The target is a secreted protein from Actinomycetes, or possibly one domain of it: MQRPLLFLDVDGTLLPYGGAATPATAGQWGQWQHTSNPQLAKLVPGHGPRLLALPCELVWATAWMHDANEVIAPLLGLPELPVADLPDAEPDAESDAEEEGAAGGPHWKTRALVEIALGRPFVWVDDEISDLDRVFVAARHQGQVLLHRVDSAVGLTDADFAAIDDWLRGVVFGGL

The starting design is a minibinder of 63 residues: RTLPEEYKRFVRMLKIHEKNYLKSLEVNADAPISVKIAIFKNFVRAVRKTTLEFLRWLKENFG

This is the structural model for those sequences.
């Protein structure tokens, strides 16, 4: 059986927005002058092995595009992952105005993720998922789906991993 | 990668840094000023690193 897809966000999911400027993980953060990108201080290296343990195919679904493999994956101990072919990154202010002028819509990633999945079971893990995304996906995706919203202040938690793992196991083993 | 493609990547990375800065300030609205200054310093360092990477790419590809 082809495993479910997991579309993985970076910003707000693996890189939380909350917390102090101090590193989230002890001893992994050196002098400021040694850190190429200090925003990466908030990555939790233990998330990598936990993501790999999930019964799914991991796919980057992030504005980082292929830079997720160059920058993020090594810091988490992840191998190079497939990269979702998303439209140009998050729309600028002018593009946002056009979408907002249409009374708002699903997230800029959502249509592309449904197209990539092509009915295959998937979970999308992202801090920006809304009810509009849930409506859009329900109308267009025939397979099993989990749209899992993460609290961007803290990023992925143990509860998130448990919920995602439970769902994935239900898809992989529960379809008897 | 072509120059337009590399410039687009550079702009995309700057937008990621800007979003992270603004979202970090929002989430830390009640934090001490020292935390807000640290968030800004992290943003400046991220922008500087991205800019230096683009300039290095230009030198390697155009002399």
């Amino acid at each position: 059986m082809q495993r479910p897809l997991l579309f993985l966000d970076v910003d707000g999911t693996l890189l939380p927005y909350g917390g102090a400027a101090t590193p989230a993980t002890a001893g992994q953060w050196g002098q400021w002058q040694h850190t190429s990108n200090p925003q990466l201080a908030k990555l939790v290296p233990g998330h990598g092995p936990r993501l790999l343990a999930l019964p799914c195919e991991l796919v980057w679904a992030t504005a980082w595009m292929h830079d997720a493999n160059e920058v993020i994956a090594p810091l988490l101990g992840l191998p190079e992952l497939p990269v979702a072919d998303l439209p140009d990154a998050e729309p600028d202010a002018e593009s946002d105005a056009e979408e907002e002028g249409a009374a708002g819509g699903p997230h800029w990633k959502t249509r592309a993720l449904v197209e990539i999945a092509l009915g295959r079971p998937f979970v999308w893990v992202d801090d920006e998922i809304s009810d509009l995304d849930r409506v859009f996906v329900a109308a267009r995706h025939q397979g099993q789906v989990l749209l899992h919203r993460v609290d961007s202040a803290v990023g992925l938690t143990d509860a998130d991993f448990a919920a995602i793992d439970d769902w994935l196991r239900g898809v992989v083993f529960g379809g008897l | 990668r072509t120059l337009p493609e590399e410039y687009k990547r550079f702009v995309r990375m700057l937008k990621i840094h800007e979003k992270n800065y603004l979202k970090s300030l929002e989430v830390n609205a009640d934090a001490p000023i020292s935390v807000k200054i640290a968030i800004f310093k992290n943003f400046v360092r991220a922008v500087r690193k991205t800019t230096l990477e683009f300039l290095r790419w230009l030198k390697e590809n155009f002399g």

The site consists mostly of target loops, met by two binder helices. On helix 1, Arg9 and Arg12 form salt bridges with the target's Asp67, Met13 and Ile16 lie against its Trp64, and Lys23, Val27 and Asn28 gather around its Tyr17. Helix 2 faces the target's Ser36, Pro38 and Gln39.

All structures and changes in binding described here are computed, not measured. Each step makes a replacement in the parent sequence, meaning the best design so far.

## Step 1: A46L

Ala46, on binder helix 2, rests against target Gln39. The predicted binding verdict on A46L is steady, and the parent sequence stands. Leucine contacts target Asn37 instead, while binder His17 loses its hydrogen bond to Gln39. The larger side chain appears to trade contacts without a net gain.

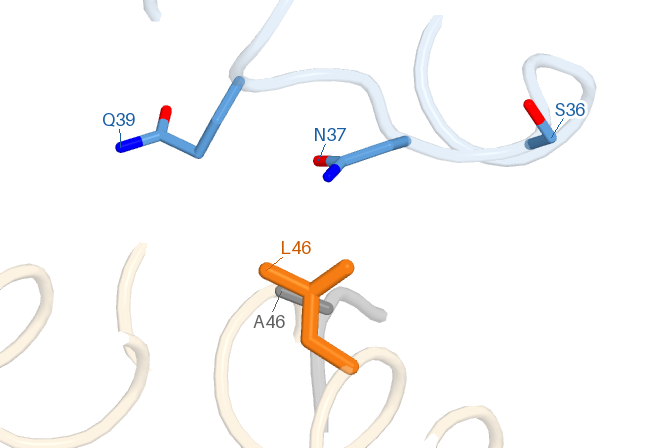
A46L beside target Ser36, Asn37 and Gln39, with the old side chain gray, the new one orange and target residues blue. Throughout, dashed lines are the polar contacts of just the one model drawn; the description keeps to bonds found in a majority of the models.

## Step 2: K23W

Lys23, on binder helix 1, lies along target Tyr17. The predicted effect of K23W on binding, judged against the parent sequence, is a large reduction, so lysine stays. The variant cannot be placed reliably on the target, leaving its contacts unknown. A rigid, bulky ring may fit poorly where a flexible, charged chain is accommodated.

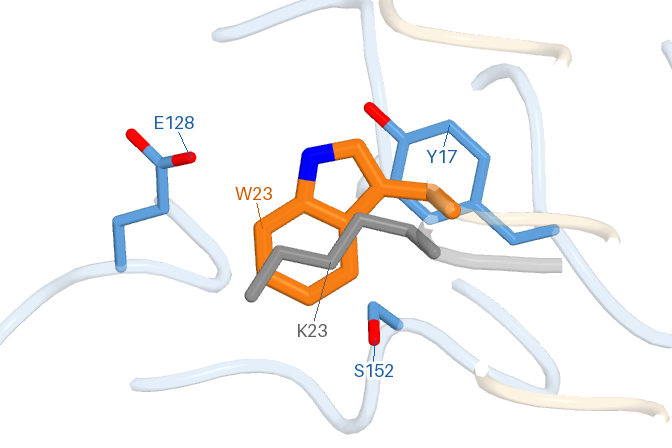
K23W with target Tyr17, Glu128 and Ser152.

## Step 3: N20T

Asn20, on helix 1, only grazes target Tyr17 and Gln39. With N20T on the binder, predicted binding is up, and the variant becomes the parent sequence. Threonine settles against both residues, although binder His17 loses its hydrogen bond to Gln39. The compact, branched side chain probably supplies enough close packing to outweigh that loss.

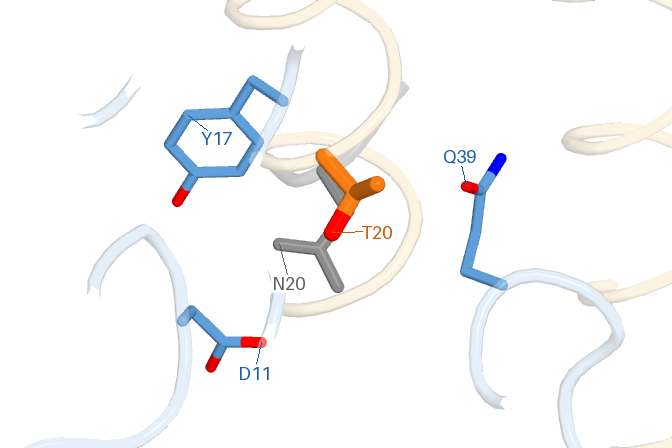
N20T with target Asp11, Tyr17 and Gln39.

## Step 4: H17N

His17, on binder helix 1, now makes only marginal contact with target Asn37. Relative to the parent sequence, H17N seems to leave modelled complex formation unaffected, and it is not kept. Asparagine is just as loosely engaged with Asn37, suggesting that neither side chain contributes much here.

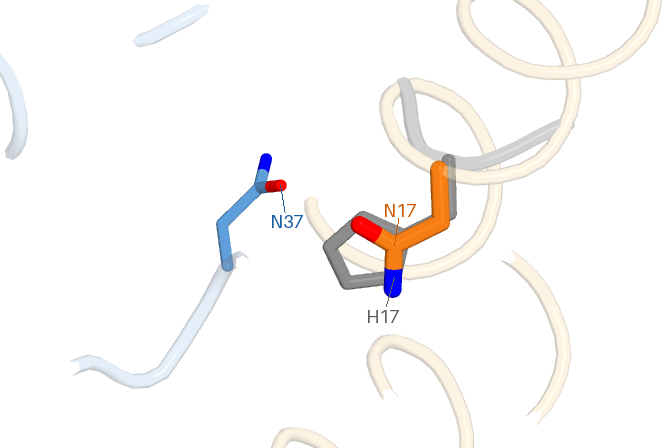
H17N with target Asn37.

## Step 5: V27M

Val27, on binder helix 1, sits against target Tyr17 and Ala153. The verdict on V27M is that predicted binding worsens, so valine remains. Methionine keeps both contacts and adds target Gly18 and Ser152, but binder Asn28 loses its hydrogen bond to the Tyr17 backbone. The longer chain may gain surface at the expense of its neighbor's more valuable interaction.

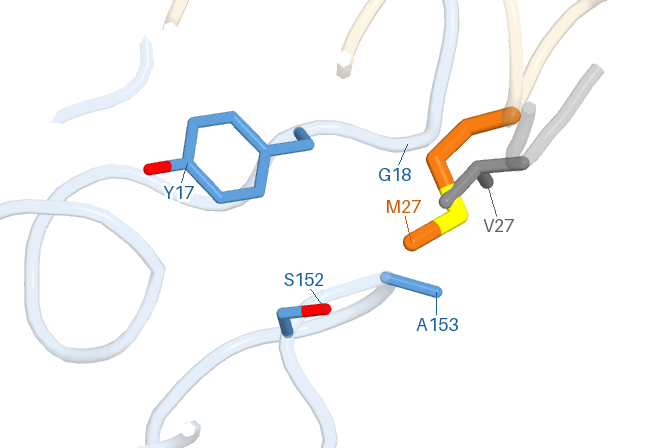
V27M with target Tyr17, Gly18, Ser152 and Ala153.

## Step 6: R12L

Arg12, on binder helix 1, forms a salt bridge with the target's Asp67, lies against its Met65 and hydrogen-bonds to its Ala63 backbone. The computed effect of R12L on binding is a large reduction, and the parent sequence is retained.

Leucine only brushes target Ala63, Met65 and Ala89, and binder Arg9 loses its packing against Asp67. A shorter, nonpolar chain can supply neither the salt bridge nor the hydrogen bond, which likely explains the cost.

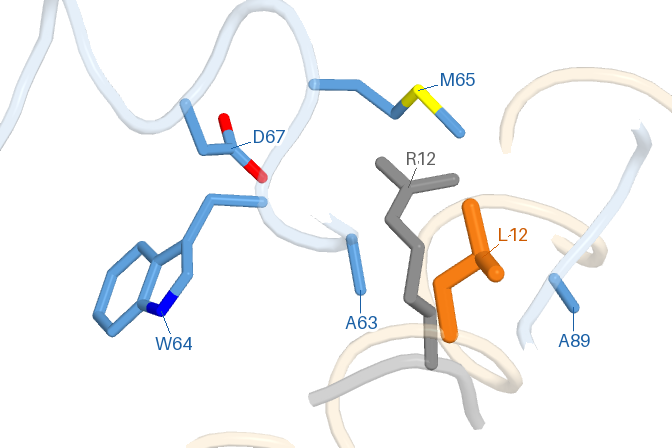
R12L with target Ala63, Met65, Asp67 and Ala89.

## Step 7: I16M

Ile16, on helix 1, nestles against target Ala63 and Trp64. With I16M on the binder, predicted binding is sharply down from the parent sequence, so isoleucine stays. Methionine touches the same residues, and the contacts alone do not explain the result. One possibility is that branched isoleucine fits this surface more precisely than a flexible, unbranched chain.

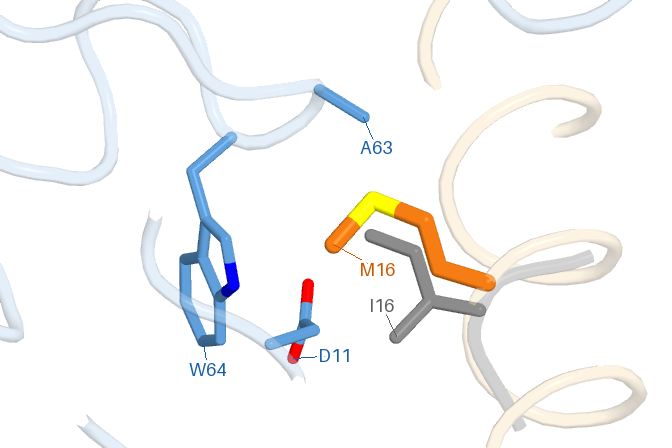
I16M with target Asp11, Ala63 and Trp64.

## Step 8: R45I

Arg45, on binder helix 2, contacts target Trp29, Trp32 and Pro38. Relative to the parent sequence, R45I is predicted to favor complex formation, and it is carried forward. Isoleucine keeps only Pro38, while binder Asn28 gains contact with target Gly18 and a hydrogen bond to the Gly19 backbone. A compact hydrophobic group may suit the proline ring and let the binder settle better elsewhere.

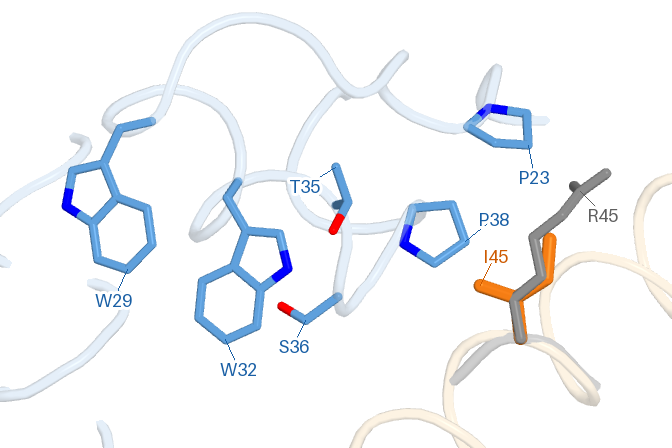
R45I with target Trp29, Trp32 and Pro38.

## Step 9: R12Y

In the current parent sequence, Arg12 lies against target Met65 and pairs with Asp67. The predicted binding verdict on R12Y is much worse, and arginine is retained. Tyrosine contacts target Met65 and Asp88 but forms no salt bridge, and binder Asn28 loses its packing against Gly18. Taken with R12L, this suggests that the position needs arginine's charge and reach, for which bulk is no substitute.

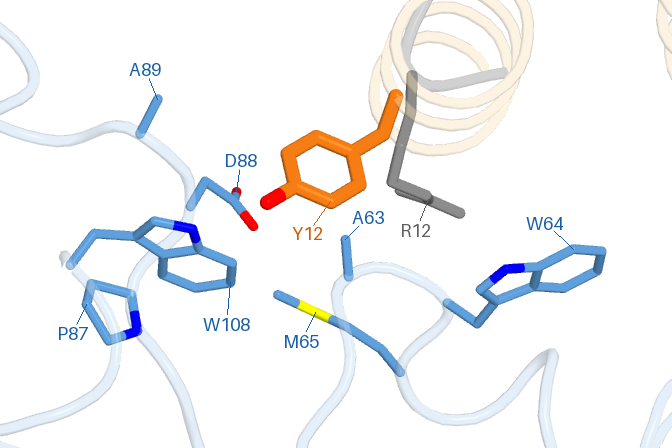
R12Y with target Ala63, Trp64, Met65 and Asp88.

## Step 10: V35I

Val35, on binder helix 2, is just within reach of target Ala20. The expected effect of V35I on binding is neutral, leaving the parent sequence unchanged. Isoleucine skims target Gly19 and Ala20, and binder Ile45 gains contact with Trp32. The position seems too peripheral for an extra carbon to matter.

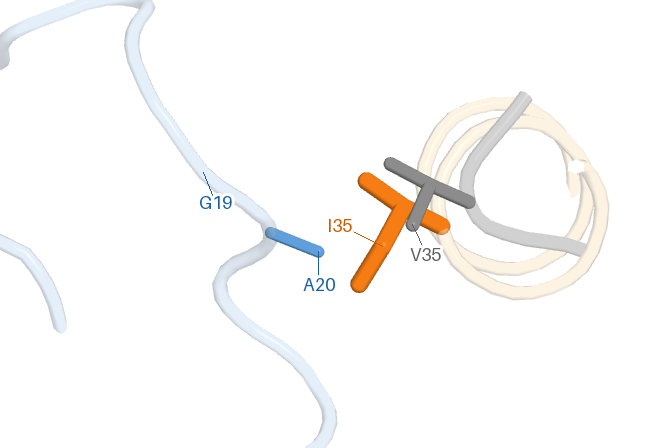
V35I with target Gly19 and Ala20.

## Step 11: K49G

Lys49, on helix 2, leans on target Ser36. With K49G on the binder, computed binding is up, and this variant becomes the parent sequence. Glycine hardly reaches Ser36, but binder Ala46, about a turn away, gains contact with target Asn37. Although glycine usually destabilizes a helix, removing the long side chain may allow a closer approach here.

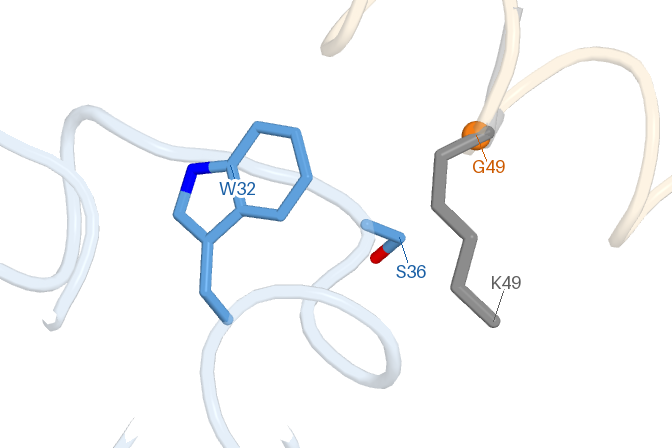
K49G with target Trp32 and Ser36.

## Step 12: K15L

Lys15, on binder helix 1, has no consistent partner on the target. Relative to the parent sequence, K15L seems to leave predicted complex formation unaffected, and it is set aside. Leucine grazes target Pro91, and binder Met13 gains contact with Asp67. The new hydrophobic surface probably remains too exposed to help.

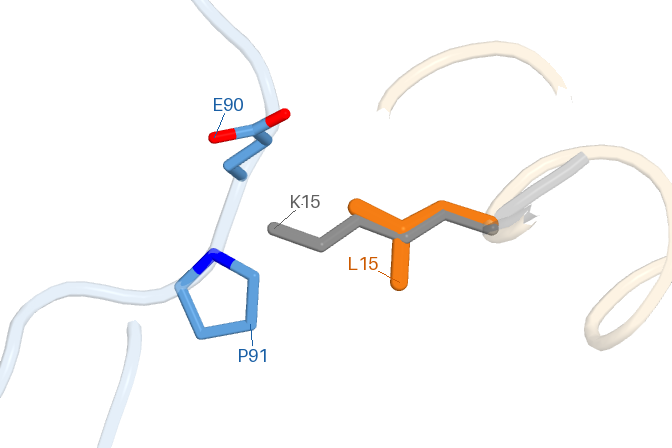
K15L with target Glu90 and Pro91.

## Step 13: I16W

Binder Ile16 still rests against target Ala63 and Trp64. The verdict on I16W is that modelled binding worsens greatly, so the parent sequence stands. Tryptophan touches target Trp64 and Asp11 and hydrogen-bonds to the latter. However, the binder shifts, its Arg12 losing target Met65 and its Ala46 losing Asn37. Together with I16M, this points to a site that selects for shape as well as hydrophobicity.

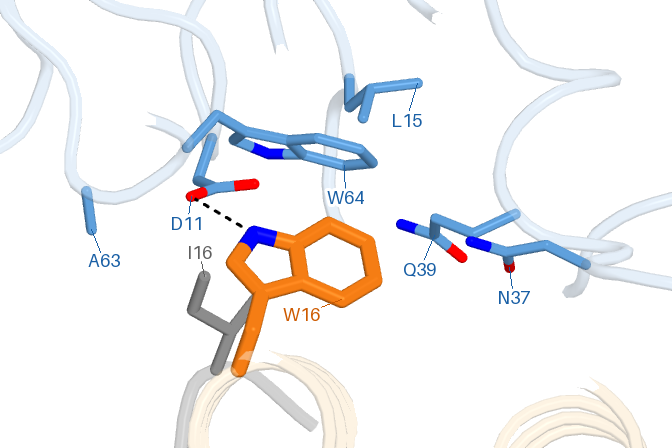
I16W with target Asp11, Asn37, Ala63 and Trp64.

## Step 14: A46K

Binder Ala46 now sits against target Asn37. The predicted effect of A46K on binding, judged against the parent sequence, is a large reduction, and alanine is kept.

Lysine spans target Asn37, Pro38 and Gln39, and the binder moves. Its Lys41 and Val44 reach target Trp29 and Trp32, respectively, but its Asn28 loses Gly18 and the Gly19 hydrogen bond, and its Ile39 leaves Ala20. Since leucine is tolerated in the starting design, size alone is an unlikely cause. Lysine's charge, or a tighter fit in this parent sequence, may be responsible.

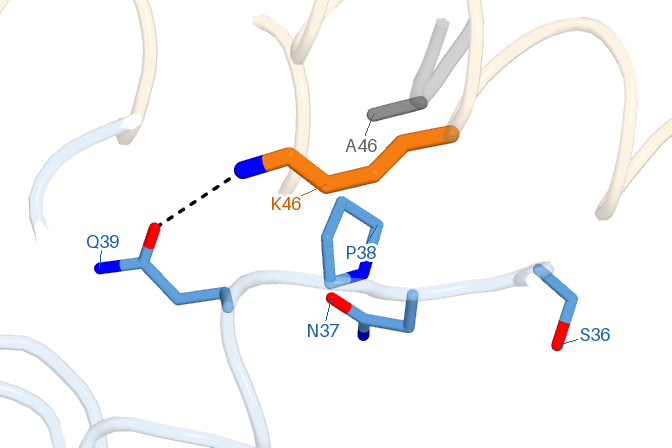
A46K with target Ser36, Asn37, Pro38 and Gln39.

## Step 15: N42M

Asn42, on helix 2, hydrogen-bonds to the backbone of target Ala21 and touches Pro38. With N42M on the binder, predicted binding is flat, so asparagine stays. Methionine gives up the hydrogen bond and lies against target Pro38 and Gln39. The binder repositions, bringing its Lys41 and Ile45 onto target Trp29, while its Asn28 loses Gly18 and Gly19 and its Ile39 loses Ala20. Gains and losses appear to cancel.

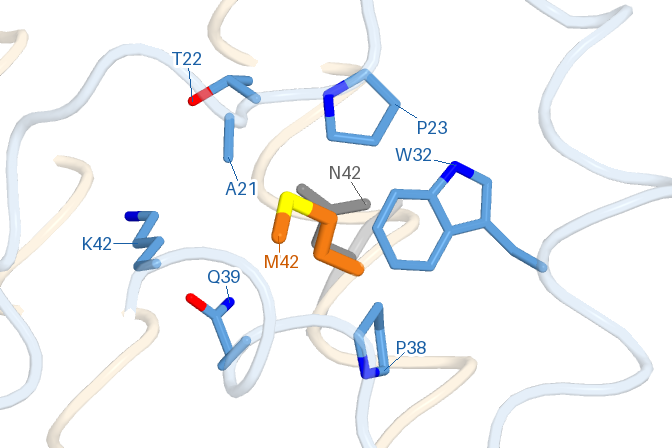
N42M with target Ala21, Pro38 and Gln39.

## Step 16: E53L

Glu53, on binder helix 2, makes no lasting contact with the target. Relative to the parent sequence, E53L is expected to leave complex formation unaffected, and it is not adopted. Leucine reaches target His34, but this contact at the edge of the site probably buries too little surface to count.

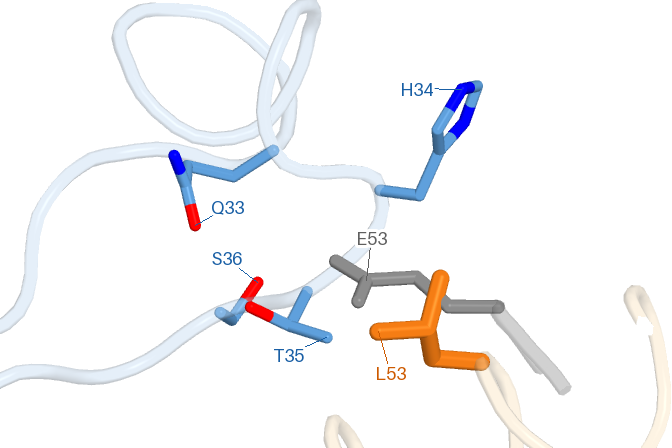
E53L with target Gln33, His34, Thr35 and Ser36.

## Step 17: K23R

Binder Lys23 still lies along target Tyr17. The predicted binding verdict on K23R is steady, and lysine remains. Arginine keeps Tyr17 and adds salt bridges to target Asp127 and Glu128 and a hydrogen bond to Ser152. The cost of stripping water from these groups may offset the new bonds. Set beside K23W, the result suggests a preference for a flexible, positive side chain.

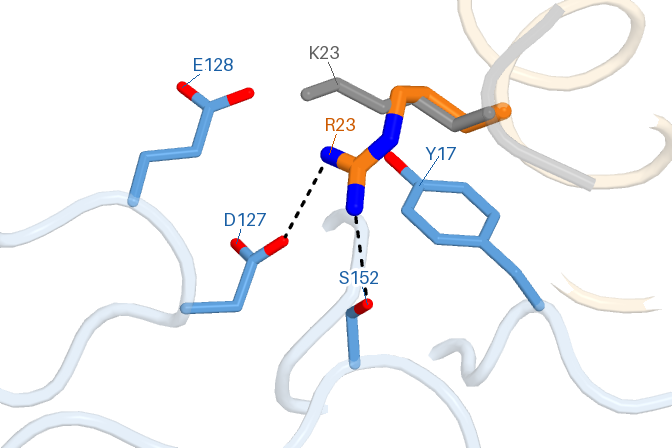
K23R with target Tyr17, Asp127, Glu128 and Ser152.

## The resulting design

The best design overall carries N20T/R45I/K49G and is predicted to bind far better than the start, with a confidently modelled interface.

Its sequence is: RTLPEEYKRFVRMLKIHEKTYLKSLEVNADAPISVKIAIFKNFVIAVRGTTLEFLRWLKENFG

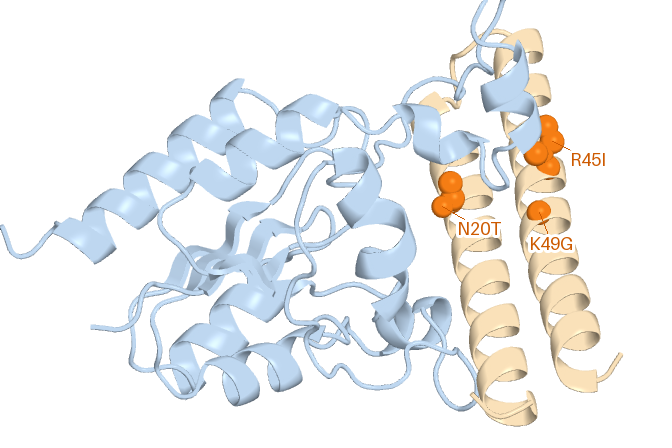
The whole final complex, with the target pale blue, the binder pale orange and the side chains that differ from the start as orange spheres.

On binder helix 1, the predictions favor positive side chains facing the target's acidic residues. Arg12, paired with target Asp67, has the clearest support. Binder Lys8, Arg9 and Lys19 also form salt bridges, with Asp88, with Asp67 and Glu70, and with Glu128, respectively, though no step tests them. Binder Met13 and Ile16 cover target Trp64, with isoleucine strongly preferred at 16. Around target Tyr17, the favored binder residues are threonine at 20, lysine or arginine at 23, and a compact valine at 27 that leaves Asn28 free to hydrogen-bond to the target backbone.

On binder helix 2, the predictions favor modest side chains along target Ser36 to Pro38: hydrophobic isoleucine at 45, alanine at 46 and glycine at 49. Binder Ile39 and Asn42 hold the target loop at Ala20 and Ala21.

The predictions argue against uncharged replacements for the binder's Arg12, longer or bulkier hydrophobic groups at 16 and 27, tryptophan at 23 and lysine at 46. Added hydrophobic surface at peripheral positions 15, 35 and 53 brings no clear benefit. Overall, they favor side chains that fit while preserving their neighbors' interactions over those that simply touch more of the target.